# Fitting an antibody to the helices of Rev

The site on lentiviral Rev poses a mixed chemical problem. Its helices display leucines and aromatic rings among arginines, lysines and glutamates, so a binder has to cover greasy surface while accommodating the charges beside it. The structures here are models, and every effect on binding is a computational judgment of the modelled interface, not a measurement.

Rev sequence: MPLGPEERRLLRLIAFLYRSNPYPSVEGTARQRRRARRRWKNRQKQIYALAERIWGTRQEDQLVQAIDQLVLDTQHLVTQQLPDPPSQA

Starting antibody Fv: VH: EVQLVESGGGLVQPGGSLRLSCAASGFDFEFSMMHWVRQATGKGLEWVSGILPKFLKLYPDSVKGRFTISRENAKNSLYLQMNSLRAGDTAVYYCARGDIRNPDSLFDMDVWGQGTTVTVSS VL: DIQMTQSPSTLSASVGDRVTITCRASQSIGDNLAWYQQKPGKAPKLLIYKANRLQSGVPSRFSGSGSGTEFTLTISSLQPDDFATYYCKQNILPWTFGQGTKVEIK

A model of the two together, with the target as the first chain:
Amino acid sequence: MPLGPEERRLLRLIAFLYRSNPYPSVEGTARQRRRARRRWKNRQKQIYALAERIWGTRQEDQLVQAIDQLVLDTQHLVTQQLPDPPSQA
Amino acid sequence: EVQLVESGGGLVQPGGSLRLSCAASGFDFEFSMMHWVRQATGKGLEWVSGILPKFLKLYPDSVKGRFTISRENAKNSLYLQMNSLRAGDTAVYYCARGDIRNPDSLFDMDVWGQGTTVTVSS
Amino acid sequence: DIQMTQSPSTLSASVGDRVTITCRASQSIGDNLAWYQQKPGKAPKLLIYKANRLQSGVPSRFSGSGSGTEFTLTISSLQPDDFATYYCKQNILPWTFGQGTKVEIK
């Protein structure tokens, strides 16, 4: 049994959200670096909480499909609305 | 320093069970994606499991239903429970980290342990 | 599942040679490809990610190219430390490795 398309969608979403929260640089004082890492960790927790809600809300097919279109990515360079008869062509 | 140390390998009969452990240190384990990858003697690499920090566990068809990945973030520990073992599961098992600090390599394995050997034989 | 096929399976080369290893995916994977190096008795080491980006600490003689279904790892001037087995890995779930290319001393 192959892995499901929903796991692939979730991983694409997580990769997209990770890109929005870049890990802080190693520049600055030790205090500045600790504060930046704390902020980064807090946002990572928010990203995981959002991803977990989307995963649990599987009946929001339109949201998941819209996110999938947004991050349907470097492989095909196309976007698609809702997928039923118009699959990704 | 970043380190991963596997343990729990050994000799087991077909149909038996083993539990592998991976002790992590030197990084933010709770935010990292973690993997198990195996390699039979003289063979290539095979991904056998992955786990997101909080909730999603991933398996290829070859081990699904037989292997269970888990983690204890408070202990910086990753586990692989292997049930219904077969001769084809004989391999060195590596624990590996996905580095969340670089989203371009998020699903790649930038740190590996030394491996622990599982032998499934009568 | 996406199958990764490497060529050649084994390659004999001398120090100083330019070495090229190829990897083919059974479906388009965009730039979702990494290269790993493994020496006998050791764990693999990440060399290249996202098809062409050099991992920190990897010598600049290593480079990657390609996208879609065809990818290349190049070692511009082979060094003694580079005799090893090289694996590509694709990052479309489930993750799969190529079968490996062994680079041996001629």
């Amino acid at each position: 049994m192959p892995l499901g398309p929903e796991e692939r969608r979730l991983l694409r979403l997580i990769a997209f959200l990770y890109r929005s929260n870049p890990y802080p640089s190693v520049e600055g004082t030790a205090r500045q670096r600790r504060r930046a890492r704390r902020r980064w960790k807090n946002r990572q927790k928010q990203i995981y909480a959002l991803a977990e809600r989307i995963w649990g809300t599987r009946q929001e097919d339109q949201l998941v499909q819209a996110i999938d279109q947004l991050v349907l990515d470097t492989q095909h360079l196309v976007t698609q609305q809702l997928p039923d008869p118009p699959s990704q062509a | 320093e970043v380190q991963l140390v596997e343990s729990g390998g050994g000799l087991v009969q077909p149909g038996g069970s083993l539990r592998l452990s991976c002790a992590a240190s030197g990084f933010d384990f709770e935010f990292s994606m973690m993997h198990w990858v195996r390699q039979a003697t003289g063979k290539g690499l095979e991904w056998v499991s992955g786990i997101l920090p909080k909730f999603l566990k991933l398996y290829p068809d070859s081990v699904k239903g037989r292997f269970t990945i888990s983690r204890e973030n408070a202990k910086n520990s990753l586990y692989l429970q292997m049930n219904s073992l077969r001769a084809g599961d004989t391999a060195v098992y590596y624990c590996a980290r996905g580095d969340i600090r670089n989203p371009d390599s998020l699903f790649d394995m930038d740190v590996w342990g030394q491996g622990t050997t599982v032998t499934v034989s009568s | 599942d996406i199958q990764m096929t490497q060529s050649p399976s084994t390659l004999s080369a001398s120090v100083g040679d330019r070495v090229t290893i190829t990897c083919r995916a059974s479906q388009s994977i965009g730039d979702n490809l990494a290269w790993y190096q493994q020496k006998p008795g050791k764990a693999p080491k990440l060399l290249i990610y996202k098809a062409n980006r050099l991992q920190s600490g990897v010598p600049s003689r290593f480079s990657g190219s390609g996208s879609g279904t065809e990818f290349t790892l190049t070692i511009s001037s082979l060094q003694p430390d580079d005799f090893a087995t090289y694996y590509c890995k694709q990052n479309i779930l489930p993750w799969t490795f190529g079968q490996g290319t062994k680079v041996e001393i001629k």

Antibody residues are marked HC (heavy chain) or LC (light chain), and unmarked residues belong to Rev. Numbering runs sequentially along each chain. Each design is built on and compared with the parent, the best design so far.

## LC S28D and LC L93W

What follows from changing LC S to D at position 28 and L to W at position 93? LC S28 has no steady contact with Rev, while LC L93, in CDR-L3, lies against L3, E7 and L11 and makes a backbone hydrogen bond to R8.

The pair is predicted to be harmless but no help. The aspartate stays clear of Rev, and the tryptophan covers E7, R8 and L11 without the L3 contact or the hydrogen bond, which may be an even trade.

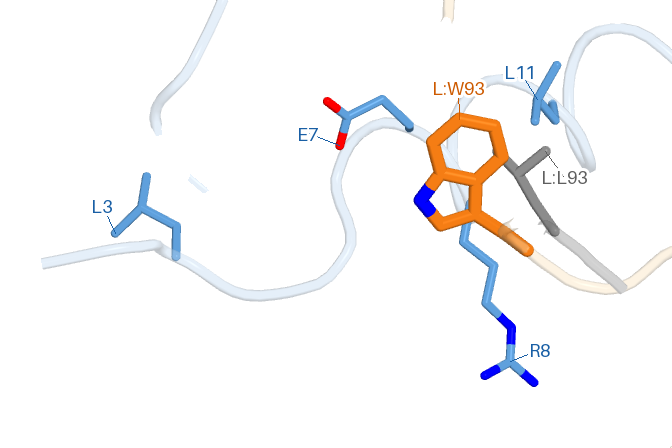
LC L93W beside L3, E7, R8 and L11, with the old side chain gray, the new one orange and Rev residues blue. Here and below, any dashes link polar atoms that lie close in one sampled model; a bond that most other predictions lack is treated as absent in the text.

## LC I29V

LC I29, in CDR-L1, makes no lasting contact with Rev. Does I to V at position 29 matter?

Predicted affinity is about the same. Valine is also out of contact, so the missing carbon probably goes unnoticed at the interface.

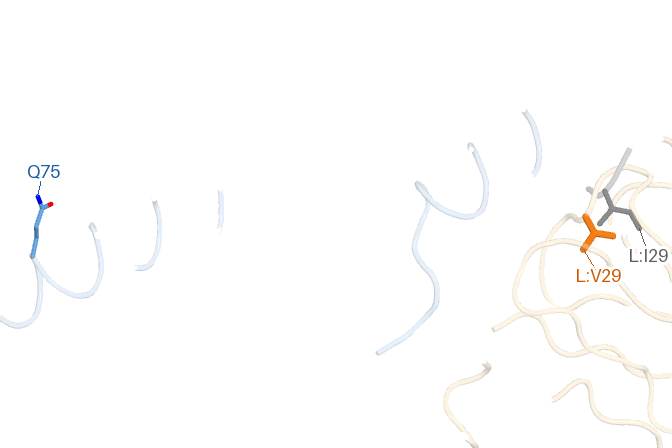
LC I29V, shown with Rev Q75.

## HC P103F

HC P103, in CDR-H3, rests on Y18 and R19. How does P to F at position 103 fare?

This swap is predicted to weaken binding. Phenylalanine touches A15 and R19 but leaves Y18, and neighboring HC D104 loses its salt bridge to R19. Although LC K50 no longer sits near R19's like charge, that relief is evidently not enough. Proline may hold the loop in a shape that presents the aspartate.

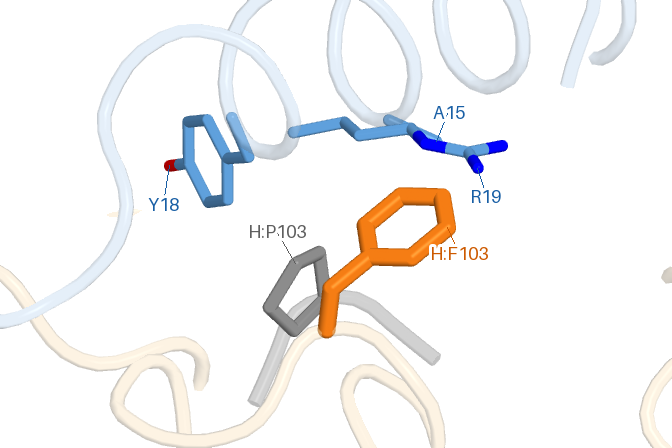
HC P103F with A15, Y18 and R19.

## LC P94E

What does P to E at position 94 do in LC, where the CDR-L3 proline leans on L3?

It makes no clear difference in silico. Glutamate keeps the L3 contact, and nearby gains and losses seem to cancel: LC I92 reaches R8, for example, while LC L93 loses its hydrogen bond there.

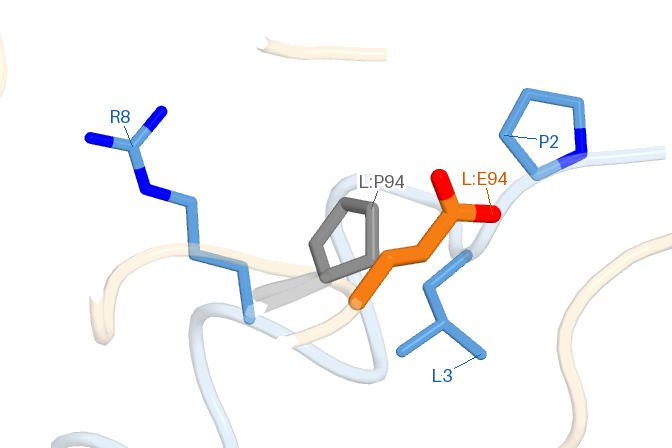
LC P94E with P2, L3 and R8.

## HC E30W and HC R101K

HC E30, in CDR-H1, only grazes K45, and HC R101, in CDR-H3, lies against Y23. What comes of E to W at position 30 with R to K at position 101?

The design performs like its parent in silico. Tryptophan spreads over K45 and Y48, lysine stays on Y23, and HC K54 gains a salt bridge to E52. The added contacts do not explain the flat result.

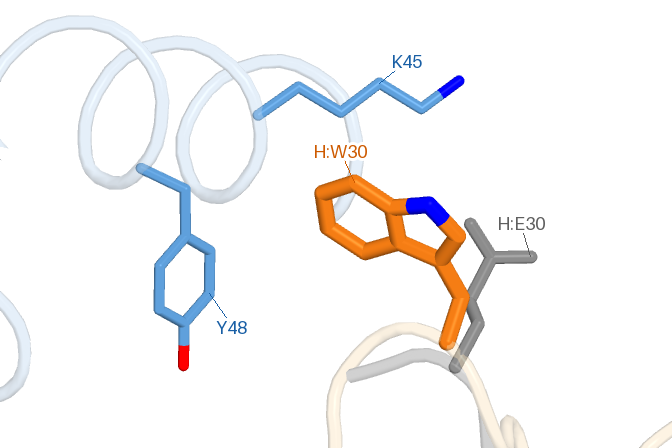
HC E30W with K45 and Y48.

## LC N52S

Does N to S at position 52 register, given that this LC residue in CDR-L2 has no steady partner on Rev?

The swap is predicted to be neutral, probably because serine is equally removed from the interface.

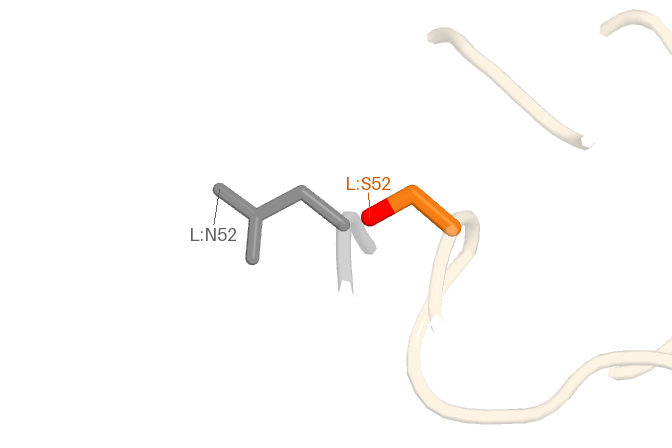
LC N52S, with no Rev residue near enough to draw.

## HC P53F

HC P53, in CDR-H2, sits against Y48. What is the effect of P to F at position 53?

Predicted affinity is higher, and this design becomes the parent. Phenylalanine keeps Y48 and also reaches I14 and A51, suggesting that it fills a hydrophobic patch too broad for proline. Backbone hydrogen bonds also appear from HC F31 to Y18 and from HC K54 to Y48.

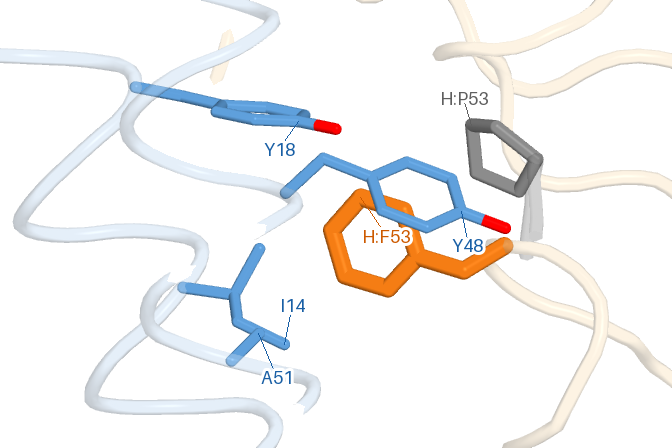
HC P53F with I14, Y18, Y48 and A51.

## HC Y59F

HC Y59, in CDR-H2, just brushes L3. What happens with Y to F at position 59?

Predicted binding holds steady. Phenylalanine is just as peripheral, so the hydroxyl appears to offer the interface little.

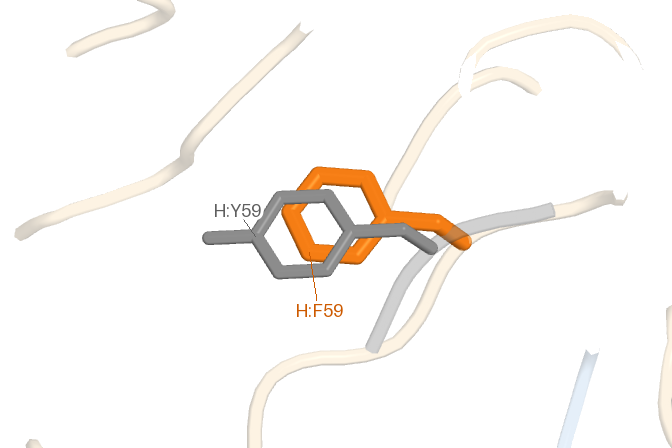
HC Y59F, with no Rev residue in drawing range.

## HC L106I

How does L to I at position 106 affect HC, whose CDR-H3 leucine covers A15 and Y18?

The swap is predicted to be harmless, without gain. Isoleucine retains Y18 and lets go of A15, which suggests that the alanine contact is dispensable.

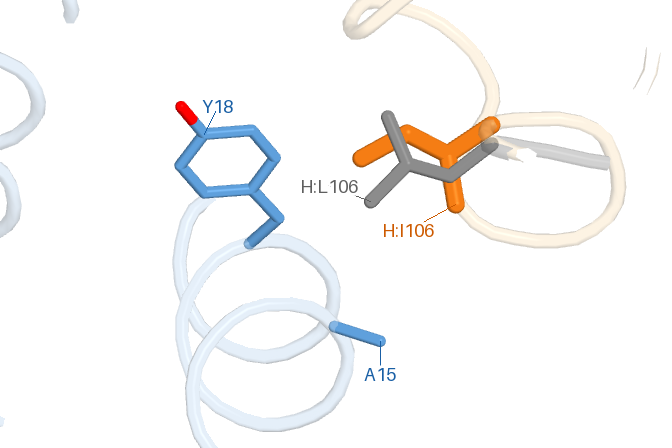
HC L106I with A15 and Y18.

## HC D28N and HC F107R

HC D28, in CDR-H1, touches W40 and forms a salt bridge with K41, while HC F107, in CDR-H3, rests on L11. What results from D to N at position 28 plus F to R at position 107?

The pair is predicted to be very harmful, and the complex can no longer be modelled with confidence. Asparagine removes the charge facing K41, and arginine brings a charge to a spot that faced leucine. Either could be responsible, and this design cannot separate them.

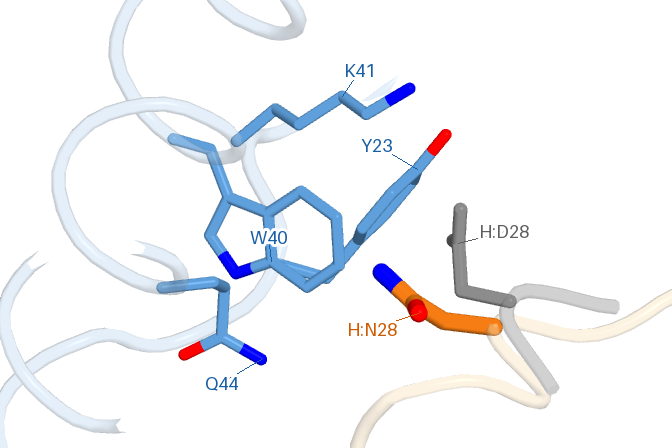
HC D28N with Y23, W40, K41 and Q44.

## HC L56K

HC L56, in CDR-H2, nestles against L10, L11 and W55. How does L to K at position 56 compare?

It underperforms in silico, and the binding pose moves. Lysine touches M1, L3 and W55, hydrogen-bonds to the P2 backbone and forms a salt bridge with E7. However, it leaves L10 and L11 and approaches the positive charge of Rev's R58. The new polar bonds probably cannot repay that repulsion and the disturbed hydrophobic fit.

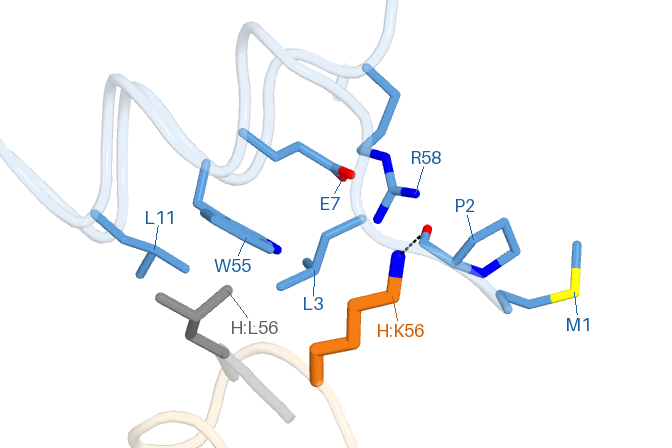
HC L56K with Rev's M1, P2, L3, E7, L11, W55 and R58.

## HC K54S and HC R101K

HC K54, in CDR-H2, makes a backbone hydrogen bond to Y48, and HC R101 both lies against Y23 and hydrogen-bonds to it. What do K to S at position 54 and R to K at position 101 do together?

They are predicted to strengthen binding, and both pass into the new parent. Serine keeps the backbone bond and adds another hydrogen bond to Y48, while lysine stays on Y23 without the arginine's bond. The serine's bond is a plausible reason, but neither swap is tested alone, so the credit belongs to the pair.

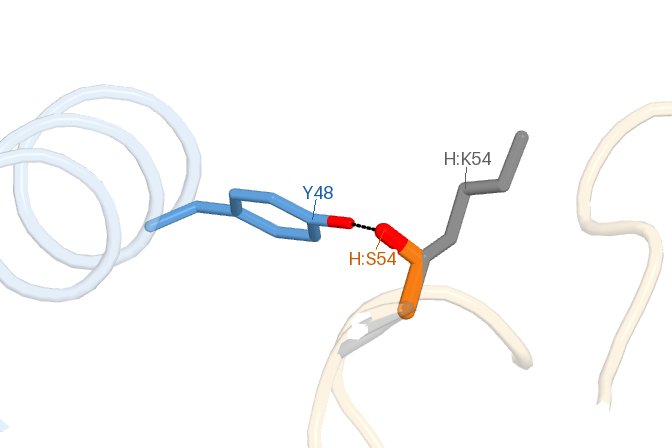
HC K54S with Y48.

## LC L93Q

In this parent, LC L93 contacts L3, R8 and L11, with a backbone hydrogen bond to R8. What does L to Q at position 93 bring?

Predicted affinity hardly moves. Glutamine hydrogen-bonds to R8 and gives up the hydrophobic contacts. With tryptophan also tolerated earlier, this position seems undemanding.

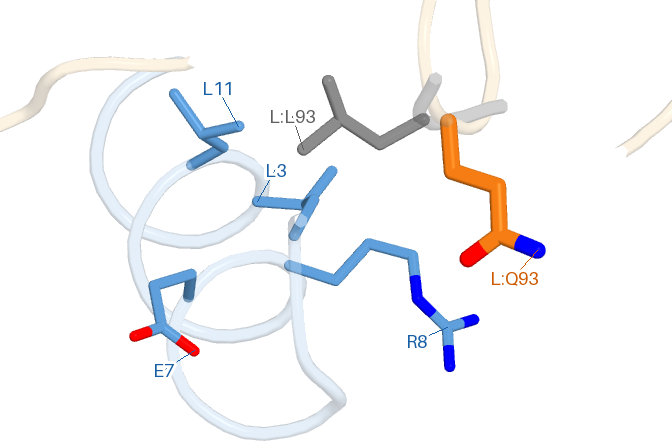
LC L93Q with L3, E7, R8 and L11.

## LC P94G

LC P94 still sits on L3. How does P to G at position 94 turn out?

The design outperforms its parent in silico and replaces it. Glycine only skims P2 and L3, but its neighbors make new contacts: HC W47 with P2, LC L93 with M1 and LC W95 with L3. Meanwhile HC L56 leaves E7 and L10. Since glutamate brought no gain in an earlier parent, the benefit may come from the room or flexibility of having no side chain, which could let Rev's N-terminus settle in.

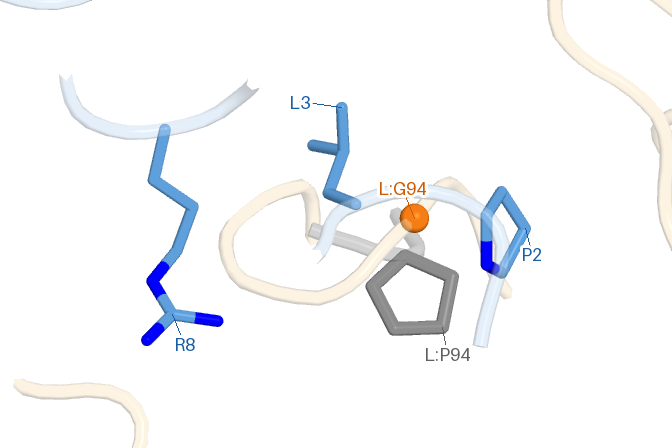
LC P94G with P2, L3 and R8.

## HC F53P

HC F53 spans I14, Y48 and A51. What does F to P at position 53, restoring the starting residue, do in this parent?

Predicted affinity is lower, so phenylalanine stays. Proline reaches only Y48, and HC S54 loses its backbone hydrogen bond to that tyrosine. HC D28 regains a salt bridge to K41, but this does not make up the difference. Both directions of the swap thus support the value of the ring.

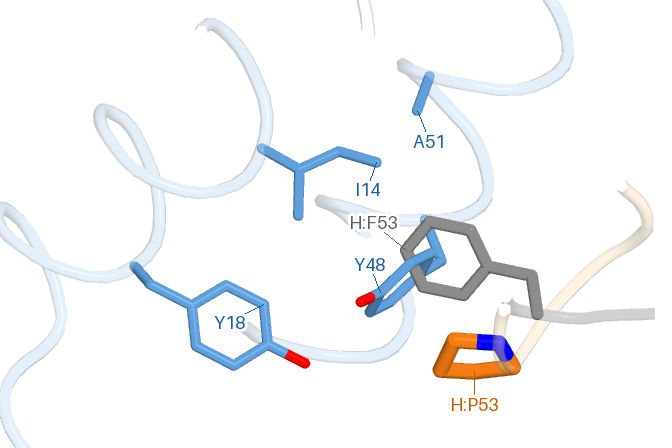
HC F53P with I14, Y18, Y48 and A51.

## What Rev wants from a binder

The best design carries HC P53F, K54S and R101K with LC P94G. Its modelled interface is confident, and it far outperforms the starting antibody in silico.

Its sequence: VH: EVQLVESGGGLVQPGGSLRLSCAASGFDFEFSMMHWVRQATGKGLEWVSGILFSFLKLYPDSVKGRFTISRENAKNSLYLQMNSLRAGDTAVYYCARGDIKNPDSLFDMDVWGQGTTVTVSS VL: DIQMTQSPSTLSASVGDRVTITCRASQSIGDNLAWYQQKPGKAPKLLIYKANRLQSGVPSRFSGSGSGTEFTLTISSLQPDDFATYYCKQNILGWTFGQGTKVEIK

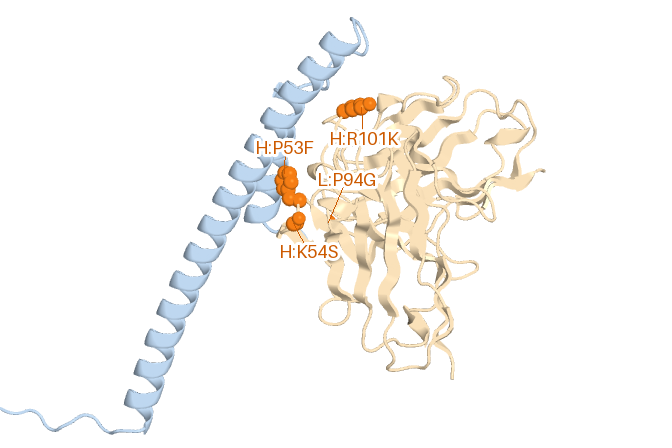
The whole final complex, with Rev pale blue, the antibody pale orange and side chains that differ from the start as orange spheres.

The predictions favor a hydrophobic CDR-H2, above all an aromatic ring at HC 53 across I14, Y48 and A51, with leucine at HC 56 against W55. They also favor serine at HC 54, bonded to Y48, as a pair with lysine at HC 101 on Y23, and glycine at LC 94 beside Rev's N-terminus.

In CDR-H3, the models support keeping HC P103 on Y18, next to the HC D104 salt bridge with R19. HC F31 covers the W40 to Y48 stretch, HC F55 lies on A51, E52 and W55, and HC I100 touches Y18 and W40, though none of these antibody residues is varied here. LC 93 accepts quite different side chains, and the swaps away from the interface change little.

The predictions argue against lysine at HC 56, phenylalanine at HC 103, and the combined loss of aspartate at HC 28 and phenylalanine at HC 107 to asparagine and arginine. An added salt bridge is no guarantee of higher predicted affinity, especially when it comes at the expense of hydrophobic fit.